# Mutations at the interface between a nanobody and CysO

The target is the bacterial sulfur carrier protein CysO: MPRVFIPPLLQRFTSGEDFVEIEGSTVREVVQNLEVEYPGIRDRICQEDRINPGIAVAVDGQISNEGMRRKVGPDSELQFIPAIGGG

The starting nanobody, numbered sequentially rather than by an antibody scheme, is: QLQLQESGPGLVKPSETLSLTCTVSGGSVSDRYAASGWIRQPPGKGLEWIGHIYLLRLTYYNPSLENRVTISVDTSKNQFSLKLSSVTAADTAVYYCARQDEEDMFDGGPEVRGQGTLVTVSS

Here is the predicted structure of the unmutated complex.
């Protein structure tokens, strides 16, 4: 089950937890399942089907621009962090 | 008002280490809720993300550069730094330091960026 890092300003949705375990094989699925567990959190991360431009998505320590389609492994760590250079 | 300023040598020889510093004013480099990082623009090309540091210790580097890049913070000088080792002519670019506060990442506020400094890699 993926571990998802929750940025400090979103930890009010997770009752202060900085890491949560969420099912999903893509970033899209993990975001959908995050919303099921923590209602309201999805609106902070994305709009419609796109990650907010101020957010970078790292999977296993690697940032990419694949967005919602990015694959997530069963033991992966997913991180939502501030973006740099999004321009 | 938060401002960033790049400093460092404008000319670096091939195979040496490019070293730049970003001085933060009107804010603190040790703010736990900000990412601090570097981007560059080679002549005639688009912006390329180099890397950044978040929560003072989580580092993320562009995979194409990751073995050559180090980003670090000096809280006593309110600065953060870039080291890019083993440079070639392909590393010639305008280098910018940048900062994104966490609260701005969620509501689309702009990142803060320095004015840029040209670094030329040449014999």

All structures and binding outcomes here are computed predictions, not measurements.

## CDR1 and its companion sites

Predicted binding falls after Ala35Val and Tyr60Phe, so the starting design remains the reference, the best design so far. There, CDR1 Ala35 lies against target Pro82 and Ile84, while CDR2 Tyr60 contacts target Ala58, Ile63 and Ile81 and hydrogen-bonds to Gln79. Valine may crowd its site and phenylalanine lacks the bonding hydroxyl, but the variant cannot be placed reliably enough to check either explanation.

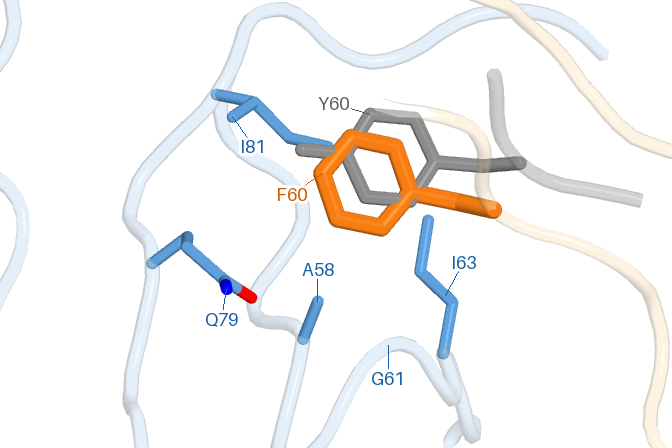
Tyr60Phe near target Ile63, Gln79 and Ile81, with the old side chain gray, the new one orange and target residues blue. Each close-up shows one of several predicted models, with close polar atoms joined by dashes; the text follows the consensus of the predictions, so the two can differ.

In this model, Tyr33Asp with Glu111Pro appears to improve binding, and the variant becomes the reference. Position 33 gives up its contact with target Pro8, and position 111 trades a hydrogen bond to the target Gly85 backbone for packing against Ala83. The binder shifts, and its framework residues Leu47 and Trp49 form backbone-to-backbone hydrogen bonds with target Ile63 and Gly61. This pairing may underlie the gain, though neither mutation is tested alone.

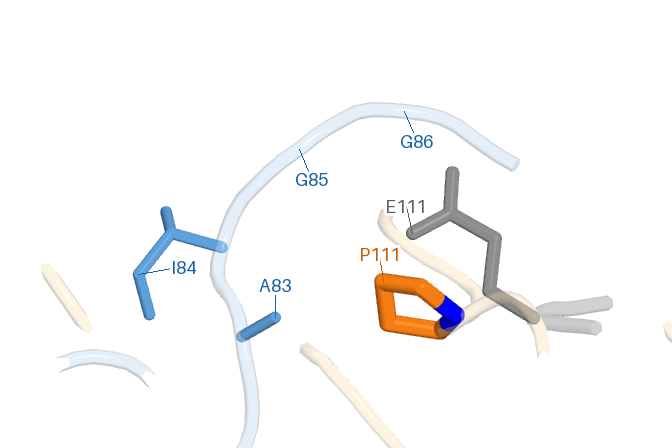
Glu111Pro beside target Ala83, Ile84, Gly85 and Gly86.

## The CDR2 and CDR3 loops

Tyr54His with Glu103Met makes for a much worse predicted binder. Tyr54 spans target Phe5 and Pro8, whereas the smaller histidine keeps only Pro8. Met103 only grazes target Leu9, against which the glutamate rests, and binder Glu102 loses its hydrogen bond to that leucine's backbone. Either mutation could be responsible.

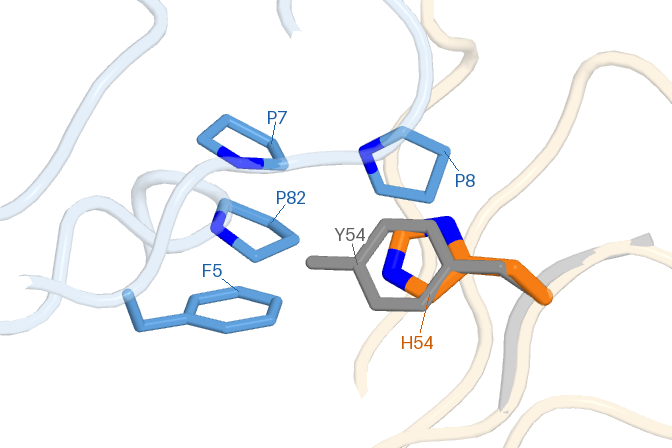
Tyr54His with target Phe5, Pro7, Pro8 and Pro82.

Modelled binding is about the same after Leu58Lys, and the reference stands. Leu58 merely brushes target Pro8, while lysine forms a salt bridge with target Asp18. Exposed charge pairs often yield little because both partners are already well hydrated, which may apply here.

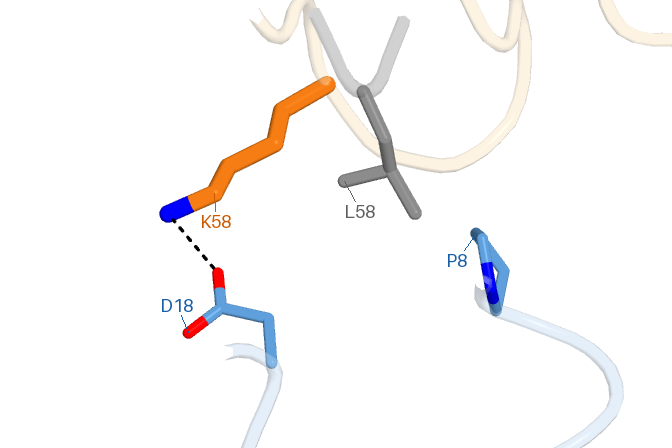
Leu58Lys with target Pro8 and Asp18.

In the model, Asp107Thr appears to leave the nanobody better at binding, and it is carried forward. Asp107 has only marginal contact with target Arg44, and threonine has no stable partner. The benefit may be indirect, through an adjustment of CDR3: binder Gln100 gains a hydrogen bond to the target Ala83 backbone, although binder Glu102 loses contact with target Pro8.

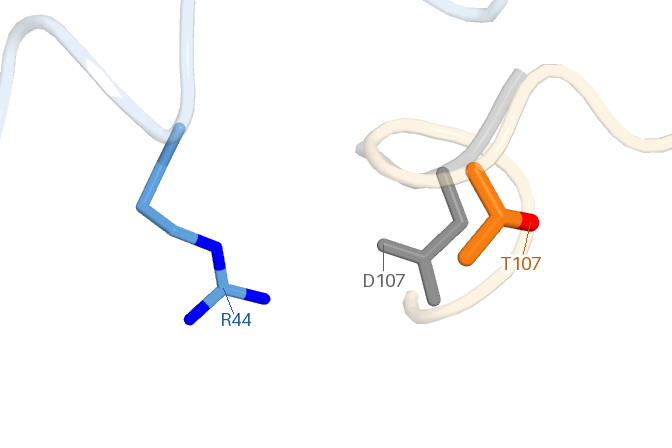
Asp107Thr near target Arg44.

On this new reference, Leu58Lys makes for a worse predicted binder. The salt bridge to target Asp18 forms again, but binder Tyr60 loses its hydrogen bond to that aspartate and its contact with target Phe19. Binder Arg113 also loses its bond to the target Gly85 backbone. In this background, lysine may compete with Tyr60 for the same partner.

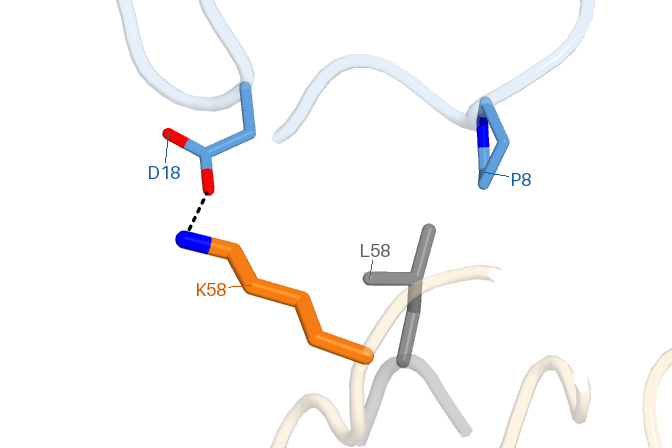
Leu58Lys beside target Pro8 and Asp18.

Computed binding drops sharply after Leu56Gly. Neither residue makes lasting contact with the target, yet binder Tyr60 loses its bond to target Asp18, and binder Phe106 leaves target Leu9 and Leu10. Glycine may alter how CDR2 sits in this background, but local contacts do not explain the loss.

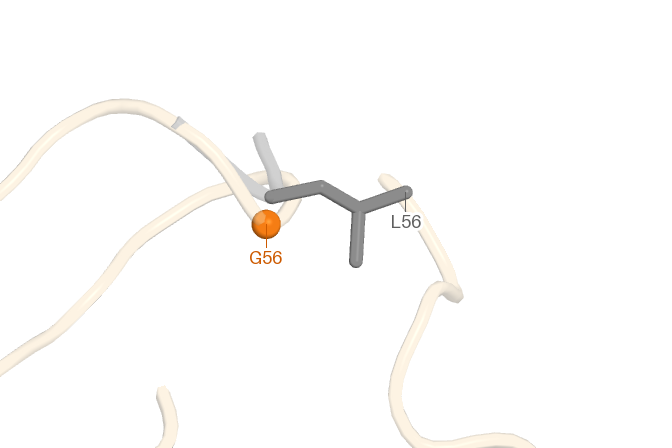
Leu56Gly, with no target residue near enough to draw.

In this model, Tyr54His with Asp104Glu appears to leave binding far weaker. Position 104 skims target Gly54 with either acid, whereas histidine again fails to reach target Phe5. The hydrogen bonds from binder Tyr60 to target Asp18 and from binder Glu102 to target Leu9 disappear. The repeated loss points toward position 54 without isolating it.

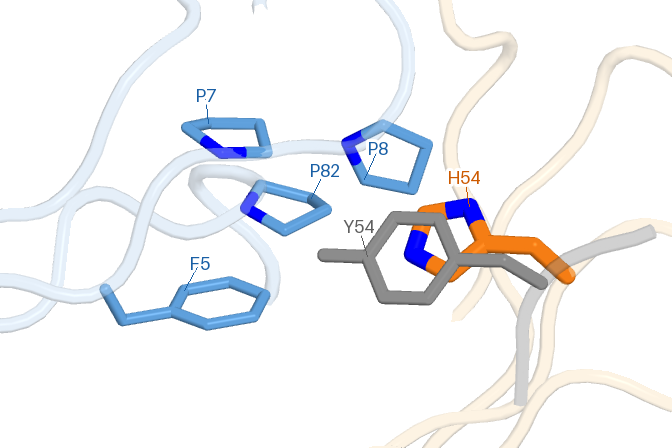
Tyr54His among target Phe5, Pro7, Pro8 and Pro82.

Tyr60Trp with Gln100Ile makes for a much poorer predicted binder, with no dependable model of the complex. In the reference, Tyr60 sits among target Phe5, Pro8 and Phe19 and bonds to Asp18, while Gln100 rests on target Pro82 and bonds to the Ala83 backbone. Tryptophan is bulkier and lacks the hydroxyl, and the isoleucine side chain cannot hydrogen-bond, so both sites plausibly suffer.

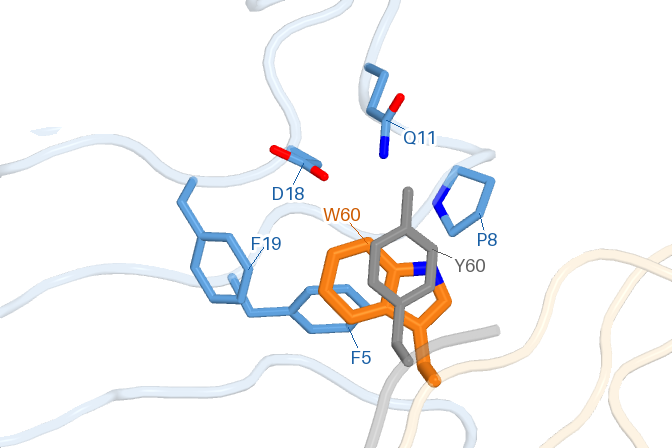
Tyr60Trp with target Phe5, Pro8, Gln11, Asp18 and Phe19.

Predicted binding improves after Leu55Asn and Gly108Tyr, and both enter the reference. Gly108 lies at the fringe of target Pro53 and Gly54, but Leu55 and both new residues lack consistent target contacts. Binder Met105 also loses contact with target Ile55. The contacts leave this gain unexplained.

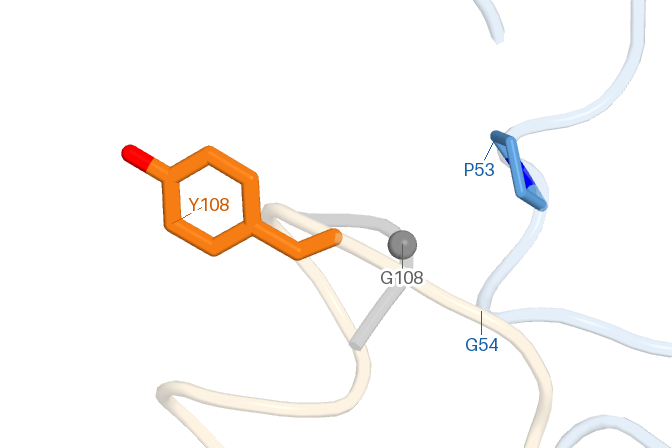
Gly108Tyr near target Pro53 and Gly54.

## The aromatic side chains and their neighbours

In the model, His52Met with Tyr60Leu appears to leave the nanobody far worse at binding. Position 52 moves from target Pro82 to Ile81 and Ile84. Leu60 reaches only target Ile81, abandoning the tyrosine's aromatic neighbours and hydrogen bond, and binder Trp49 loses its backbone bond to target Gly61. The new aliphatic contacts seem a poor substitute.

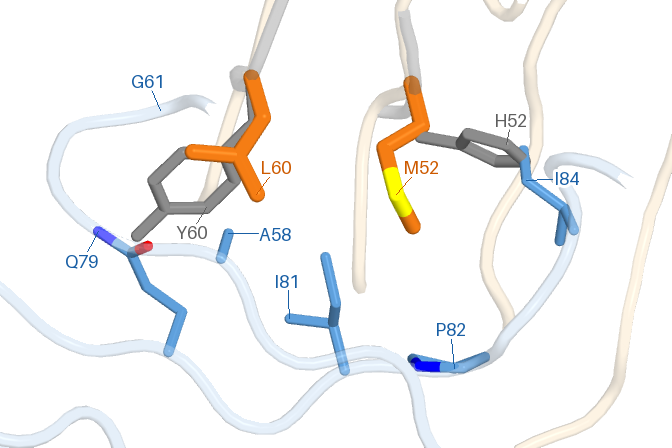
Tyr60Leu and His52Met near target Gln79, Ile81, Pro82 and Ile84, with the old binder overlaid on the new pose.

Tyr54Met with Phe106Tyr makes for a much weaker binder by prediction. Tyr54 now bridges target Pro8 and Pro82, and methionine retains only Pro8. Position 106 keeps target Leu9 but exchanges Ile55 for Arg44, perhaps because the added hydroxyl prefers polar surroundings. Binder Tyr60 also loses its bond to target Asp18 and its contact with Phe19.

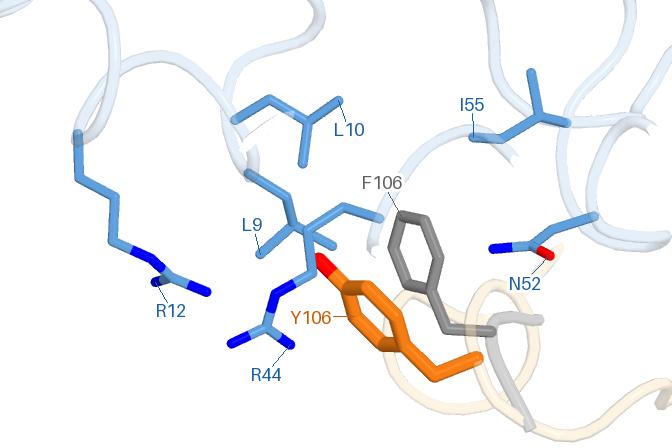
Phe106Tyr with target Leu9, Leu10, Arg44 and Ile55.

Expected binding is greatly reduced after Tyr54Ile and Tyr60Phe. The pair removes the ring that spans target Pro8 and Pro82 and the hydroxyl that bonds to target Asp18. Either could matter, but the variant's placement is too uncertain to show new contacts.

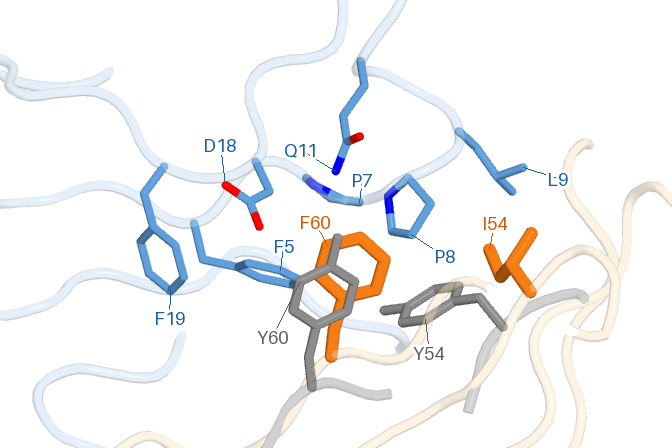
Tyr60Phe and Tyr54Ile near target Phe5, Pro8, Asp18 and Phe19.

In this model, Tyr54Ser with Phe106Pro appears to weaken binding greatly. Serine scarcely reaches target Pro8 and misses Pro82, while proline contacts target Arg44 in place of Leu9 and Ile55. The binder shifts, plausibly because two large rings no longer cover these nonpolar surfaces.

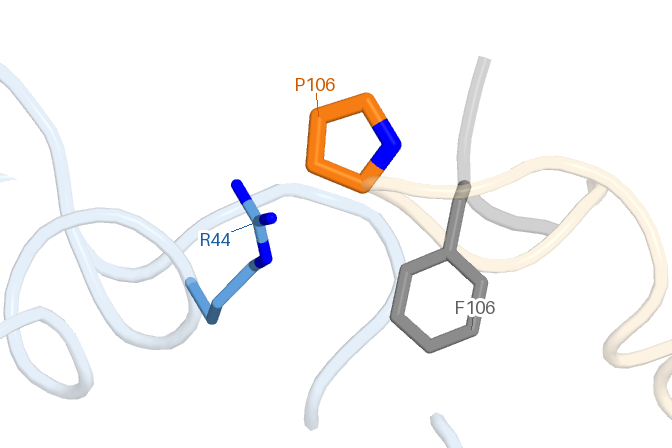
Phe106Pro near target Arg44, with the old binder overlaid on the new pose.

Tyr54Glu alone makes for a far worse predicted binder. Glutamate keeps target Pro8 but loses Pro82, the binder shifts, and its Tyr60 no longer bonds to target Asp18. Aromatic rings stack well on proline, and a flexible, charged chain is a poor mimic. A need for a large aromatic side chain here would fit every replacement tried, including the smaller histidine.

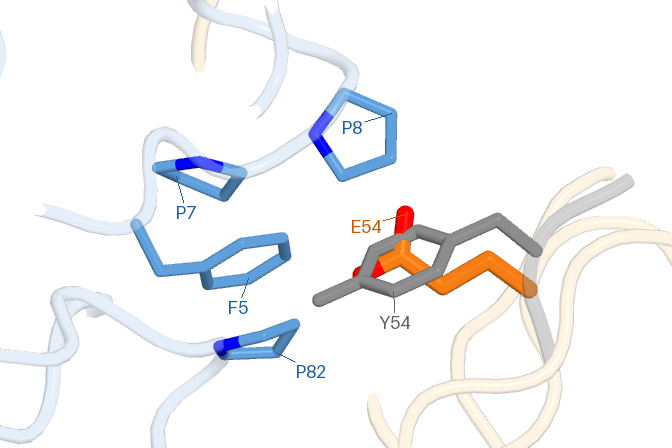
Tyr54Glu with target Phe5, Pro7, Pro8 and Pro82.

Modelled binding falls steeply after His52Phe and Pro111Leu. Phenylalanine preserves the contact with target Pro82, while leucine keeps target Ala83 but loses Gly85. Binder Leu47 and Trp49 lose their backbone pairing with target Ile63 and Gly61, and other hydrogen bonds gained at that glycine apparently do not compensate. Added bulk at either position may displace the framework.

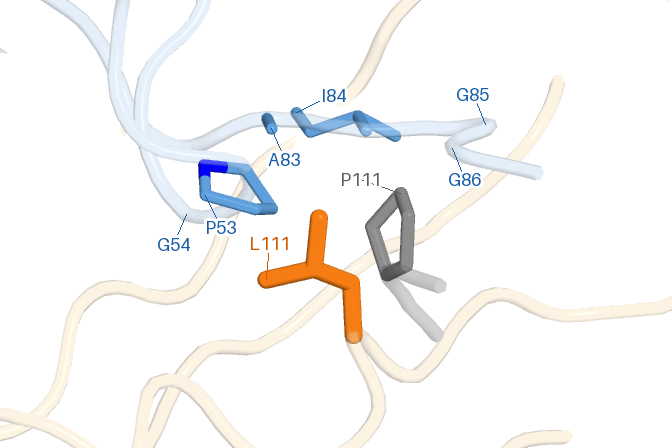
Pro111Leu near target Pro53, Gly54, Ala83, Ile84 and Gly85.

In the model, Leu56Gly with Leu58Lys appears to improve binding, and the pair joins the reference. Position 56 still has no stable target contact, and position 58 exchanges a glancing contact with target Pro8 for one with Asp18, without the earlier salt bridge. Neither mutation helps alone on earlier references, so their effects seem to depend on each other or on the intervening mutations, such as adjacent Leu55Asn. Binder Tyr60 keeps its bond to target Asp18, but the contacts at the mutated positions do not explain the gain.

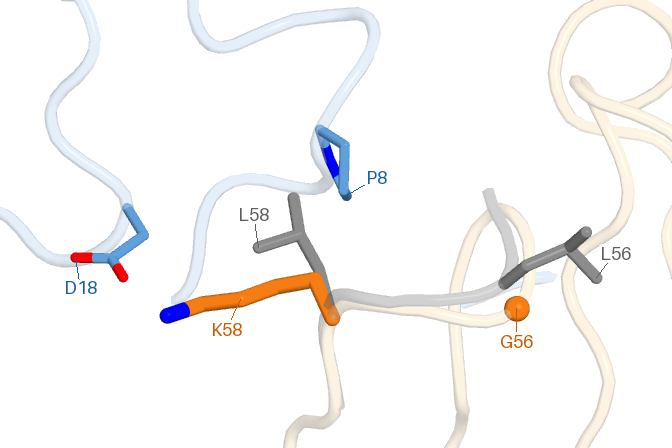
Leu58Lys and Leu56Gly with target Pro8 and Asp18.

## The whole interface

The best design carries Tyr33Asp, Leu55Asn, Leu56Gly, Leu58Lys, Asp107Thr, Gly108Tyr and Glu111Pro. It has a confidently modelled interface and is predicted to bind far better than the start. Its sequence is: QLQLQESGPGLVKPSETLSLTCTVSGGSVSDRDAASGWIRQPPGKGLEWIGHIYNGRKTYYNPSLENRVTISVDTSKNQFSLKLSSVTAADTAVYYCARQDEEDMFTYGPPVRGQGTLVTVSS

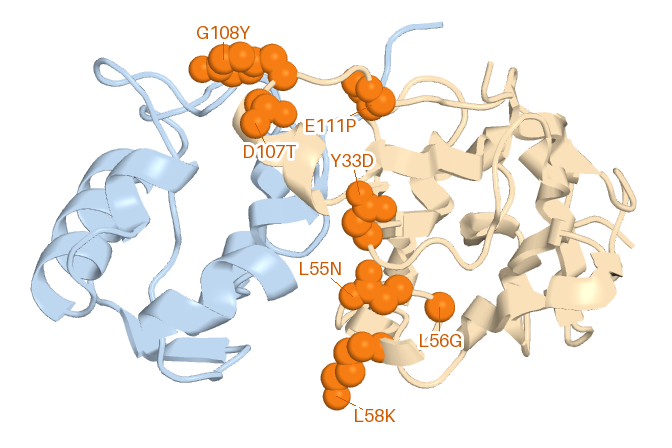
The final complex, with the target pale blue, the binder pale orange and mutated side chains as orange spheres.

The predictions favor keeping the binder's two CDR2 tyrosines. Tyr54 bridges target Pro8 and Pro82, while Tyr60 lies against target Phe5, Pro8 and Phe19 and hydrogen-bonds to Gln11 and Asp18. They also favor His52 against target Pro82 and a nonpolar Phe106 ring against target Leu9, Leu10 and Ile55. Of these four positions, only 54 is tested alone.

The favored pose also draws on the target's backbone. Binder Leu47 and Trp49 pair with target Ile63 and Gly61, and the polar binder residues Gln100, Glu102 and Arg113 bond to target Ala83, Leu9 and Gly85, respectively. The binder's compact Pro111 lies along target Ala83 to Gly85, and its Tyr108 now bonds to target Gln47.

The predictions disfavor smaller, aliphatic or acidic replacements for binder Tyr54, as well as changes that break the framework pairing or separate binder Tyr60 from target Asp18. A new salt bridge is not enough by itself. The predicted gains come from loop positions around the aromatic core, where a mutation's effect can reverse with the surrounding sequence.